# Side-chain substitutions in an antibody Fv against an arabinose operon regulatory protein

The site on this target, an arabinose operon regulatory protein from Mycoplasmatota, poses a mixed chemical problem. Tyrosines and a histidine project from a largely helical surface among lysines and glutamates, so a binder must cover aromatic rings while accommodating the charges around them. All structures and binding effects described here come from computation, and none has been measured.

Target sequence: MNIKSHTNKTEQIIQNAVKYINSNYSDLNVSLESVSDYLNISVSYLSMLFSKNQKISFNKYLVKVRMEKAKELLKFTKDKVINISRLVGYNEVYYFSHSFKKYTGVSPKEFRANV

Starting Fv: VH: QVQLVQSGAEVKKPGSSVKVSCKASGGTFSDYGIGWVRQAPGQGLEWVGSVIPTYGITNYARKFQGRVTITADKSSNIAYMELTSLRFEDTAVYYCARVHVWYDPGTGRVTYLGMDVWGQGTTVTVSS VL: QSALTQPPSASGSPGQSVTISCTGTYNDVGKLDYVSWYQQHAGKVPKLMIFEGDPFDSGVPDRFSGSKSGNTASLTVSGLQAEDEADYYCSSDDDSLNTVVFGGGTKLTVL

Backbone model:
């Protein structure tokens, strides 16, 4: 195991960005801007580093985190879809439902019915 | 709280035109559209078309293509639907509604996500 | 004729459940996607009740629910109450026409 790879400054920045997203995805205000402000780096630098290191865009990663949590809540709770949408960072249930359907291929209702 | 207030009832002769207004209050035109739906007496709901003011996009149902023009004035928050060459079967209540949309600039596709705020309706009567 | 087929009427007694169907007629016209259900009381404007199977907002009673299987969507109204007597319309986002399509409507009577 190469310990020197864990001290890479660029890798540390992205690890911190990922930790921030994973801890704050439920906040509808999470964005490239809010994360770059938190890390004290420019938006463009964060965007470039994130895409290069994670192989997907910041926005795609945020959607992925939110949608995987939504799948978990749909599977393991009886909470209403409108409440789940809020818990994963969406202010409007119809945008959540649309995003979920794009991500999974089915509506939240259909997903829950088949788990 | 968005509210949609429509212009008053119209009585028109066949072959003439009508222009119905729809004013949004309690907000401004933003990332949603204004859709137009009509309902003839005793009949169901029928899509006429829409405008999405932010993107300058209009869509018209095939049945109305060539006879309908839907516009929006973002500065006044008023949308308009104009229907020309009126026929007796155009007698209906015409509703405007806030329609939530998703616009994909890569494909140009608009996805319609439901109409949650409706105007009070404008009765258009076509008679000789 | 409507691109989506609904039964013209449905009925049930208070406290019972009623299911209203909405079926697409063609692969490129009337295909069911992003299905909504609207309630319209006599002389009133339509009200959005269900989007993609769930109540659209917290003001819609939980006894209204939707589902979809294949090219048929269903609205189920459980625990029927007198105020549920209304016309019900399904709608879909028709990708091939880049437009909204409606069903013909179902008059629900509470007996």
């Amino acid at each position: 195991m190469n310990i020197k790879s864990h001290t890479n400054k660029t890798e540390q920045i992205i690890q911190n960005a990922v930790k921030y997203i994973n801890s704050n995805y439920s906040d509808l205000n999470v964005s490239l801007e809010s994360v770059s402000d938190y890390l004290n780096i420019s938006v463009s630098y964060l965007s470039m580093l994130f895409s290069k290191n994670q192989k997907i865009s910041f926005n795609k990663y945020l959607v992925k985190v939110r949608m995987e949590k939504a799948k978990e809540l749909l599977k393991f709770t009886k909470d209403k879809v409108i409440n789940i949408s809020r818990l994963v960072g969406y202010n409007e249930v119809y945008y959540f439902s649309h995003s979920f359907k794009k991500y999974t291929g089915v509506s939240p209702k259909e997903f829950r019915a088949n788990v | 709280q968005v509210q949609l207030v429509q212009s008053g009832a119209e009585v028109k002769k066949p072959g003439s035109s009508v222009k119905v207004s729809c004013k949004a209050s309690g907000g401004t035109f933003s990332d949603y559209g204004i859709g137009w739906v009509r309902q003839a007496p005793g009949q169901g709901l029928e899509w006429v078309g829409s405008v999405i003011p932010t993107y300058g996009i209009t869509n018209y149902a095939r049945k109305f293509q060539g006879r309908v023009t839907i516009t929006a004035d973002k500065s006044s928050n008023i949308a308009y639907m104009e229907l020309t060459s009126l026929r007796f079967e155009d007698t209906a209540v015409y509703y405007c509604a806030r329609v939530h949309v998703w616009y994909d600039p890569g494909t140009g596709r608009v996805t319609y996500l439901g109409m949650d705020v409706w105007g009070q309706g404008t009765t258009v009567t076509v008679s000789s | 004729q409507s691109a989506l087929t609904q039964p013209p009427s449905a009925s049930g007694s208070p406290g019972q459940s009623v299911t209203i169907s909405c079926t697409g007629t063609y692969n490129d016209v009337g295909k069911l996607d992003y299905v909504s259900w609207y309630q319209q009381h006599a002389g009133k404007v339509p009200k959005l009740m269900i989007f993609e199977g769930d109540p659209f907002d917290s003001g819609v009673p939980d006894r209204f629910s939707g589902s979809k299987s294949g090219n048929t969507a269903s609205l189920t109204v459980s625990g029927l109450q007198a105020e549920d007597e209304a016309d019900y319309y399904c709608s879909s986002d028709d990708d091939s026409l880049n437009t909204v399509v409606f069903g013909g409507g179902t008059k629900l009577t509470v007996l």

Residues are numbered sequentially along VH, VL and the target.

## VH Tyr32 to Ile and His100 to Tyr

VH Tyr32, in CDR-H1, has no steady target contact, while His100, in CDR-H3, packs against and hydrogen-bonds to target Tyr94. Changing them to Ile and Tyr, respectively, is a predicted gain for binding, and this mutant becomes the working design.

Tyr100 hydrogen-bonds to target Glu92 and lies against Glu92, Tyr94 and Tyr95, whereas Ile32 only grazes Tyr95. VH Leu113 and VL Leu48 also meet target Tyr94, and the VH Val101 backbone bonds to target Tyr95. The longer reach of tyrosine plausibly helps, although the two mutations are not separated.

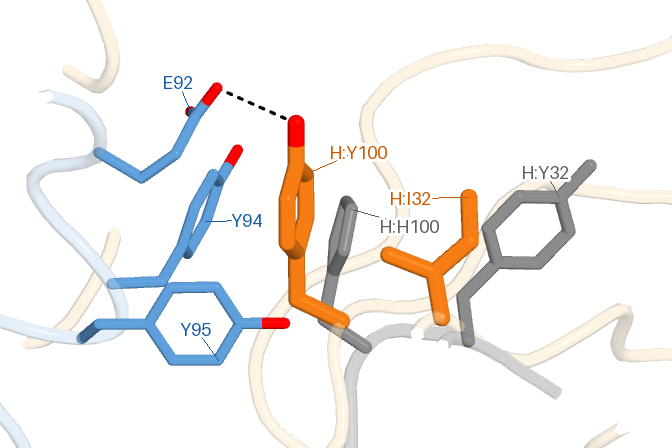
VH His100 to Tyr and Tyr32 to Ile near target Glu92, Tyr94 and Tyr95, with old side chains gray, new ones orange and target residues blue. The close-ups each come from a single predicted structure, whose polar contacts are dashed; the discussion ignores those that don't recur across predictions.

## VH Ile32 to Leu and VL Tyr34 to Arg

VH Ile32, at the edge of target Tyr95, becomes Leu, and VL Tyr34, a CDR-L1 residue resting on target His98 and Lys101, becomes Arg. Carrying both mutations, the binder is predicted to be severely impaired relative to the working design.

No reliable pose emerges. Arginine would put a positive charge beside target Lys101, a possible cause, though Leu32 may contribute.

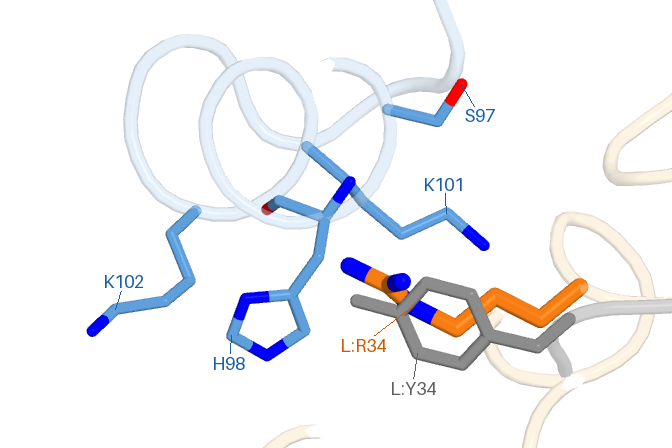
VL Tyr34 to Arg, overlaid on the earlier pose, with target Ser97, His98, Lys101 and Lys102.

## VL Tyr34 to Phe, Asp54 to Pro and Phe56 to Leu

VL Tyr34, against target His98 and Lys101, becomes Phe. In CDR-L2, Asp54, which touches target Val81 and forms a salt bridge with Lys109, becomes Pro, and Phe56, against target Tyr94, becomes Leu. Together these mutations push predicted binding downward.

The pose is too uncertain to assign contacts. Proline removes a charge and constrains the loop, and phenylalanine lacks the tyrosine hydroxyl, but no single cause is established.

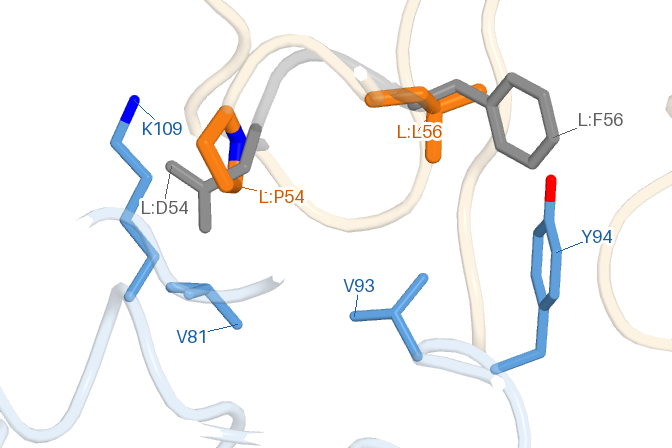
VL Asp54 to Pro and Phe56 to Leu, with target Val81, Val93, Tyr94 and Lys109.

## VL Tyr34 to His and Glu52 to Asp

VL Tyr34 covers target His98 and Lys101, and Glu52, in CDR-L2, forms a salt bridge with that lysine. Shortening them to His and Asp, respectively, is a large predicted loss for binding.

Again the pose is unresolved. Aspartate keeps the charge but may not reach the lysine, and histidine offers a smaller ring for packing.

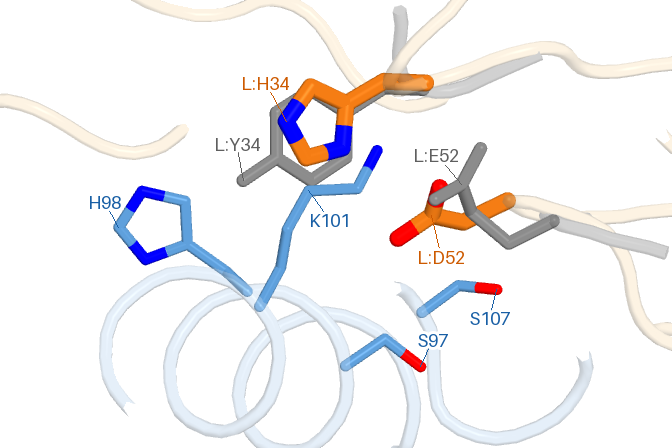
VL Glu52 to Asp and Tyr34 to His, overlaid on the earlier pose, with target Ser97, His98, Lys101 and Ser107.

## VL Phe56 to Leu

VL Phe56, which lies against target Tyr94, now changes to Leu alone. The binder is improved in predicted binding, and this mutant becomes the working design.

Leu56 touches the same tyrosine, so the contacts do not explain the gain, though a smaller hydrophobic group may fit more easily. The earlier triple mutant's loss therefore probably involves VL Phe34, Pro54 or both.

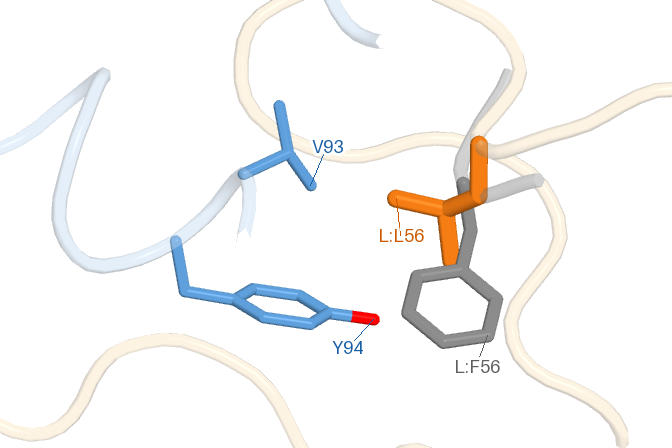
VL Phe56 to Leu, with target Val93 and Tyr94.

## VH Asp31 to Asn

VH Asp31, in CDR-H1, hydrogen-bonds through its backbone to target Tyr95. Changing it to Asn leaves predicted binding essentially where it is, and the working design retains Asp.

The bond persists, as expected for an interaction that does not use the side-chain charge.

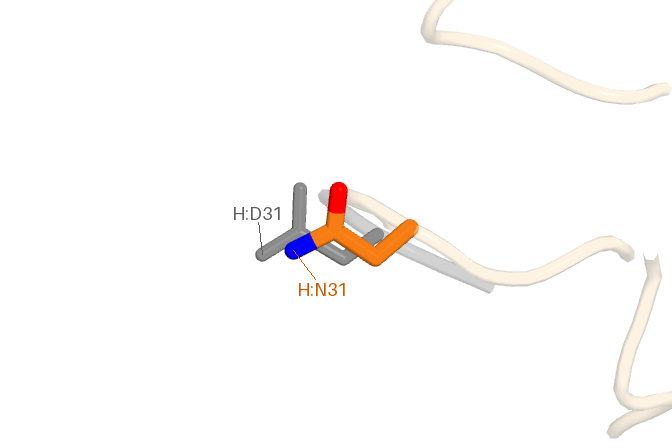
VH Asp31 to Asn, with no target residue near enough to be drawn.

## VH Gly114 to Asn and VL Gly53 to Ala

VH Gly114, in CDR-H3, brushes target Tyr94, and the backbone of VL Gly53, in CDR-L2, bonds to target Lys109. Replacing them with Asn and Ala, respectively, is a predicted loss for binding.

Asn114 packs against the tyrosine, Ala53 keeps the backbone bond, and VH Trp102 and VL Tyr34 gain hydrogen bonds to target His98. These contacts do not account for the loss. One or both loops may need the conformational freedom of glycine.

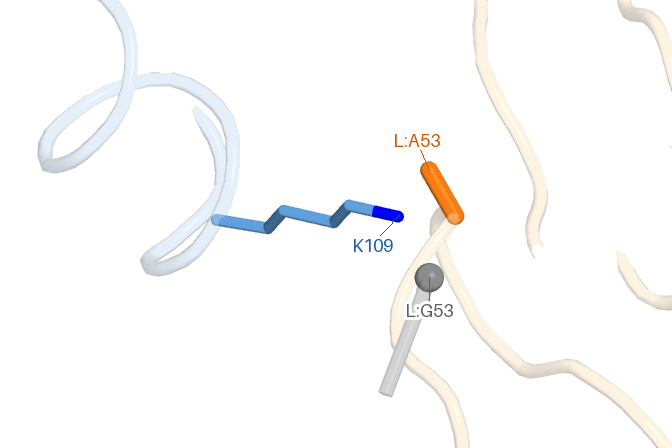
VL Gly53 to Ala, with target Lys109.

## VL Glu52 to Tyr and Leu56 to Asn

VL Glu52, paired with target Lys101, becomes Tyr, and Leu56, against target Tyr94, becomes Asn. Carrying these mutations, the binder is greatly impaired in predicted binding.

No dependable pose is found. Tyr52 cannot form the salt bridge and Asn56 makes a hydrophobic position polar, so either could be responsible.

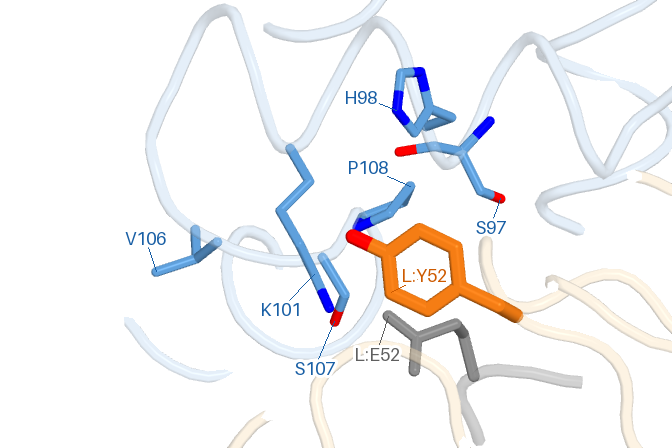
VL Glu52 to Tyr, overlaid on the earlier pose, with target Ser97, His98, Lys101, Val106, Ser107 and Pro108.

## VH Leu113 to Ile, VH Asp116 to Lys and VL Asp54 to Gly

In CDR-H3, VH Leu113 spans target Tyr94, Tyr95 and His98, and Asp116 skims Tyr94. VL Asp54 rests on target Val81 and Lys109. Changing them to Ile, Lys and Gly, respectively, drives predicted binding down.

The VH positions keep their contacts, and VL Tyr34 gains a hydrogen bond to target His98. Gly54, however, loses steady contact, and the VL Gly66 backbone bond to target Lys109 disappears. Weaker engagement of that lysine is a plausible cause, although the charge reversal at VH 116 may also matter.

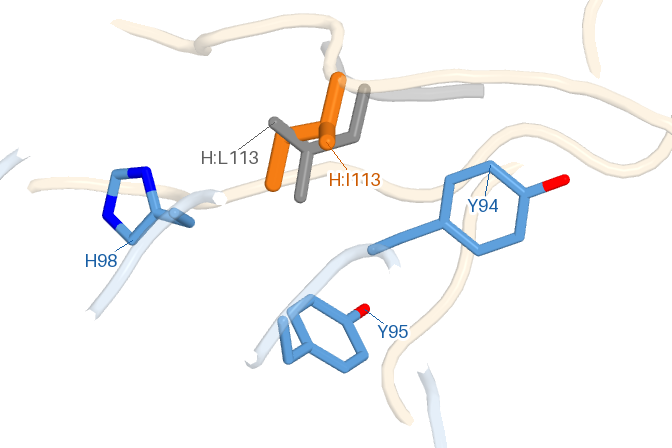
VH Leu113 to Ile, with target Tyr94, Tyr95 and His98.

## VH Tyr100 to His, VL Leu56 to Phe and VL Leu97 to Gln

VH Tyr100, which engages target Glu92, Tyr94 and Tyr95, reverts to His, and VL Leu56, against target Tyr94, reverts to Phe. VL Leu97, a CDR-L3 residue without steady target contact, becomes Gln. The combination is a large predicted loss for binding.

His100 bonds to and packs against target Tyr94 only, and the VH Asp31 backbone bond to target Tyr95 is lost. Phe56 still meets Tyr94, and Gln97 stays clear of the target. Undoing earlier substitutions probably explains much of the loss.

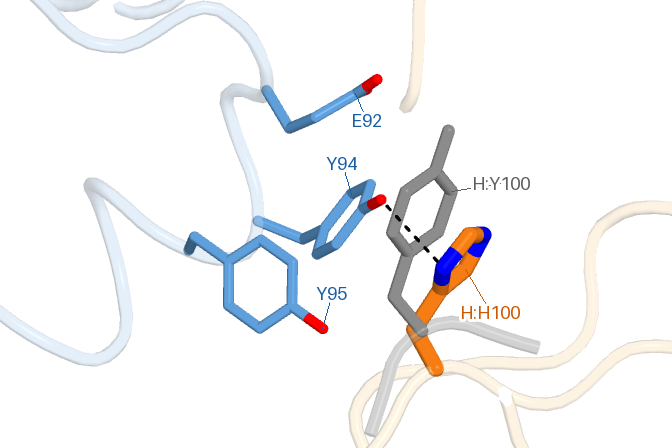
VH Tyr100 to His, with target Glu92, Tyr94 and Tyr95.

## VL Phe51 to Val

VL Phe51, a framework residue lying against target Tyr94 and Ser97, becomes Val. With this single mutation, the binder is predicted to be strongly impaired.

Val51 still touches Tyr94 but no longer reaches Ser97, and a new hydrogen bond from VL Tyr34 to target His98 does not compensate. The phenyl ring likely fills space that valine leaves empty.

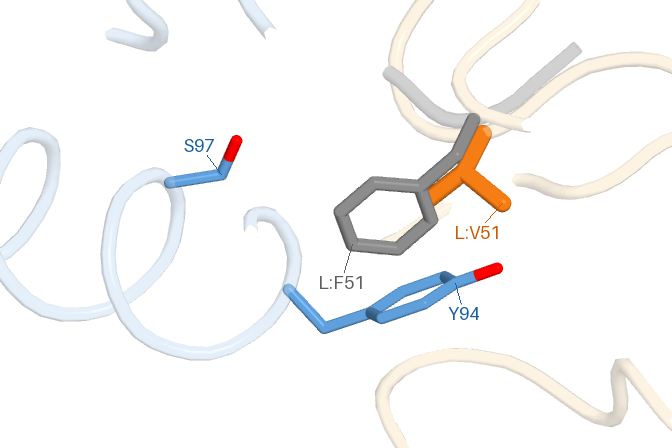
VL Phe51 to Val, with target Tyr94 and Ser97.

## VH Phe29 to Ser, VH Asp31 to Asn and VL Asp54 to Glu

VH Phe29, in CDR-H1, has no steady target contact, the Asp31 backbone bonds to target Tyr95, and VL Asp54 touches target Val81 and Lys109. Changing them to Ser, Asn and Glu, respectively, moves predicted binding upward, and this mutant becomes the working design.

Ser29 remains off the target, and Glu54 keeps the same partners. Asn31 adds packing against target Tyr95, while the VH Val101 backbone bond to that residue is lost. Since Asn31 alone is neutral in the earlier prediction, the gain probably requires Ser29, Glu54 or both.

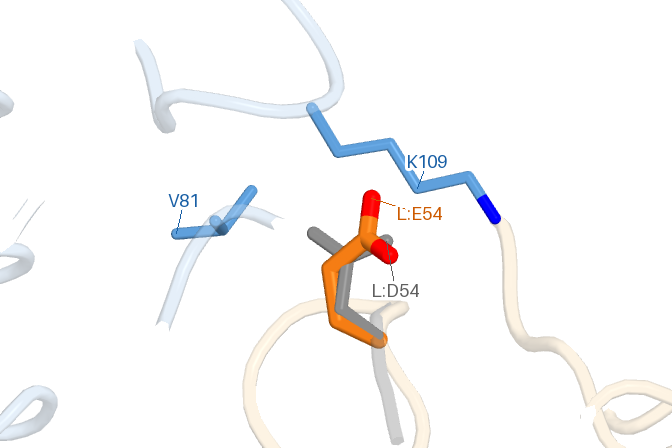
VL Asp54 to Glu, with target Val81 and Lys109.

## VH Tyr100 to Trp

VH Tyr100 hydrogen-bonds to target Glu92 and packs against Glu92, Tyr94 and Tyr95. Replacing it with Trp is a predicted loss for binding.

Trp100 still touches Glu92 and Tyr94 but loses the hydrogen bond. Both it and VH Leu113 lose target Tyr95, while VL Leu56 picks up target Val93. The position appears to need tyrosine's shape and hydroxyl more than aromatic bulk.

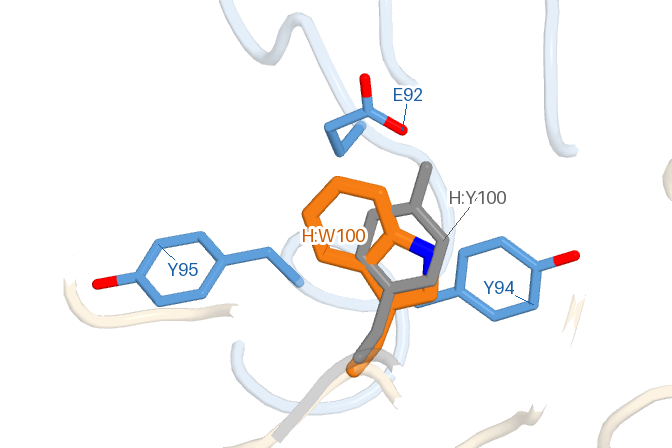
VH Tyr100 to Trp, with target Glu92, Tyr94 and Tyr95.

## VH Ile52 to Thr and Met115 to Ile

Neither VH Ile52, in CDR-H2, nor Met115, in CDR-H3, makes steady target contact. Carrying Thr and Ile at these positions, the binder is about unchanged in predicted binding, and the working design stands.

Both new residues stay off the target, consistent with the small effect, although VL Leu56 gains contact with target Val93.

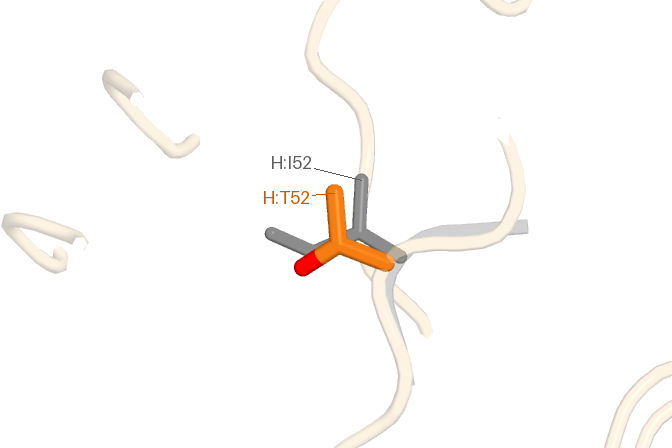
VH Ile52 to Thr, with no target residue near enough to be drawn.

## The resulting design

The best design carries VH Phe29 to Ser, Asp31 to Asn, Tyr32 to Ile and His100 to Tyr, with VL Asp54 to Glu and Phe56 to Leu. It is predicted to bind far better than the starting Fv, with moderate confidence in the modelled interface.

Final Fv: VH: QVQLVQSGAEVKKPGSSVKVSCKASGGTSSNIGIGWVRQAPGQGLEWVGSVIPTYGITNYARKFQGRVTITADKSSNIAYMELTSLRFEDTAVYYCARVYVWYDPGTGRVTYLGMDVWGQGTTVTVSS VL: QSALTQPPSASGSPGQSVTISCTGTYNDVGKLDYVSWYQQHAGKVPKLMIFEGEPLDSGVPDRFSGSKSGNTASLTVSGLQAEDEADYYCSSDDDSLNTVVFGGGTKLTVL

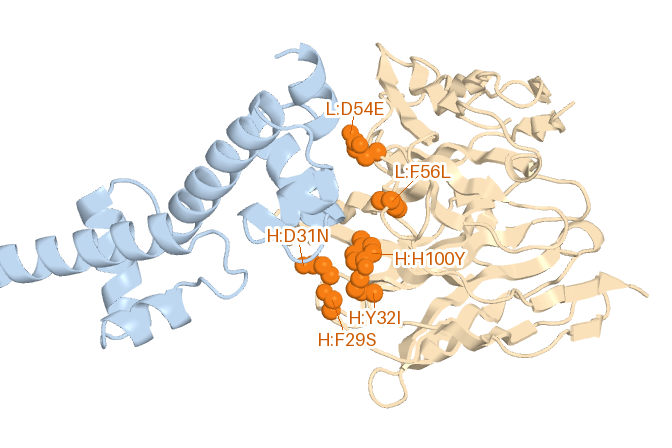
The final complex, with the target pale blue, the binder pale orange and side chains that differ from the start as orange spheres.

## What the target favors

The predictions favor close coverage of target Tyr94, Tyr95 and His98, supplied by VH Tyr100, Trp102 and Leu113 and VL Tyr34, Leu48 and Phe51. The clearest preferences are tyrosine at VH 100, where it also bonds to target Glu92, and the large ring at VL 51. Leucine is favored over phenylalanine at VL 56, although it has no steady contact in the final model.

Around this patch, acidic VL residues meet target lysines: Asp33 and Glu52 pair with Lys101, Asp62 pairs with Lys80, and Glu54 lies against Lys109 and Val81.

The models argue against shrinking VL Phe51 or enlarging VH Tyr100. Less certainly, because the evidence comes from combined mutations, they disfavor replacing VL Tyr34 or Glu52, removing the acid at VL 54, or adding side chains at VH Gly114 and VL Gly53. Extra hydrogen bonds to target His98 do not by themselves signal better predicted binding.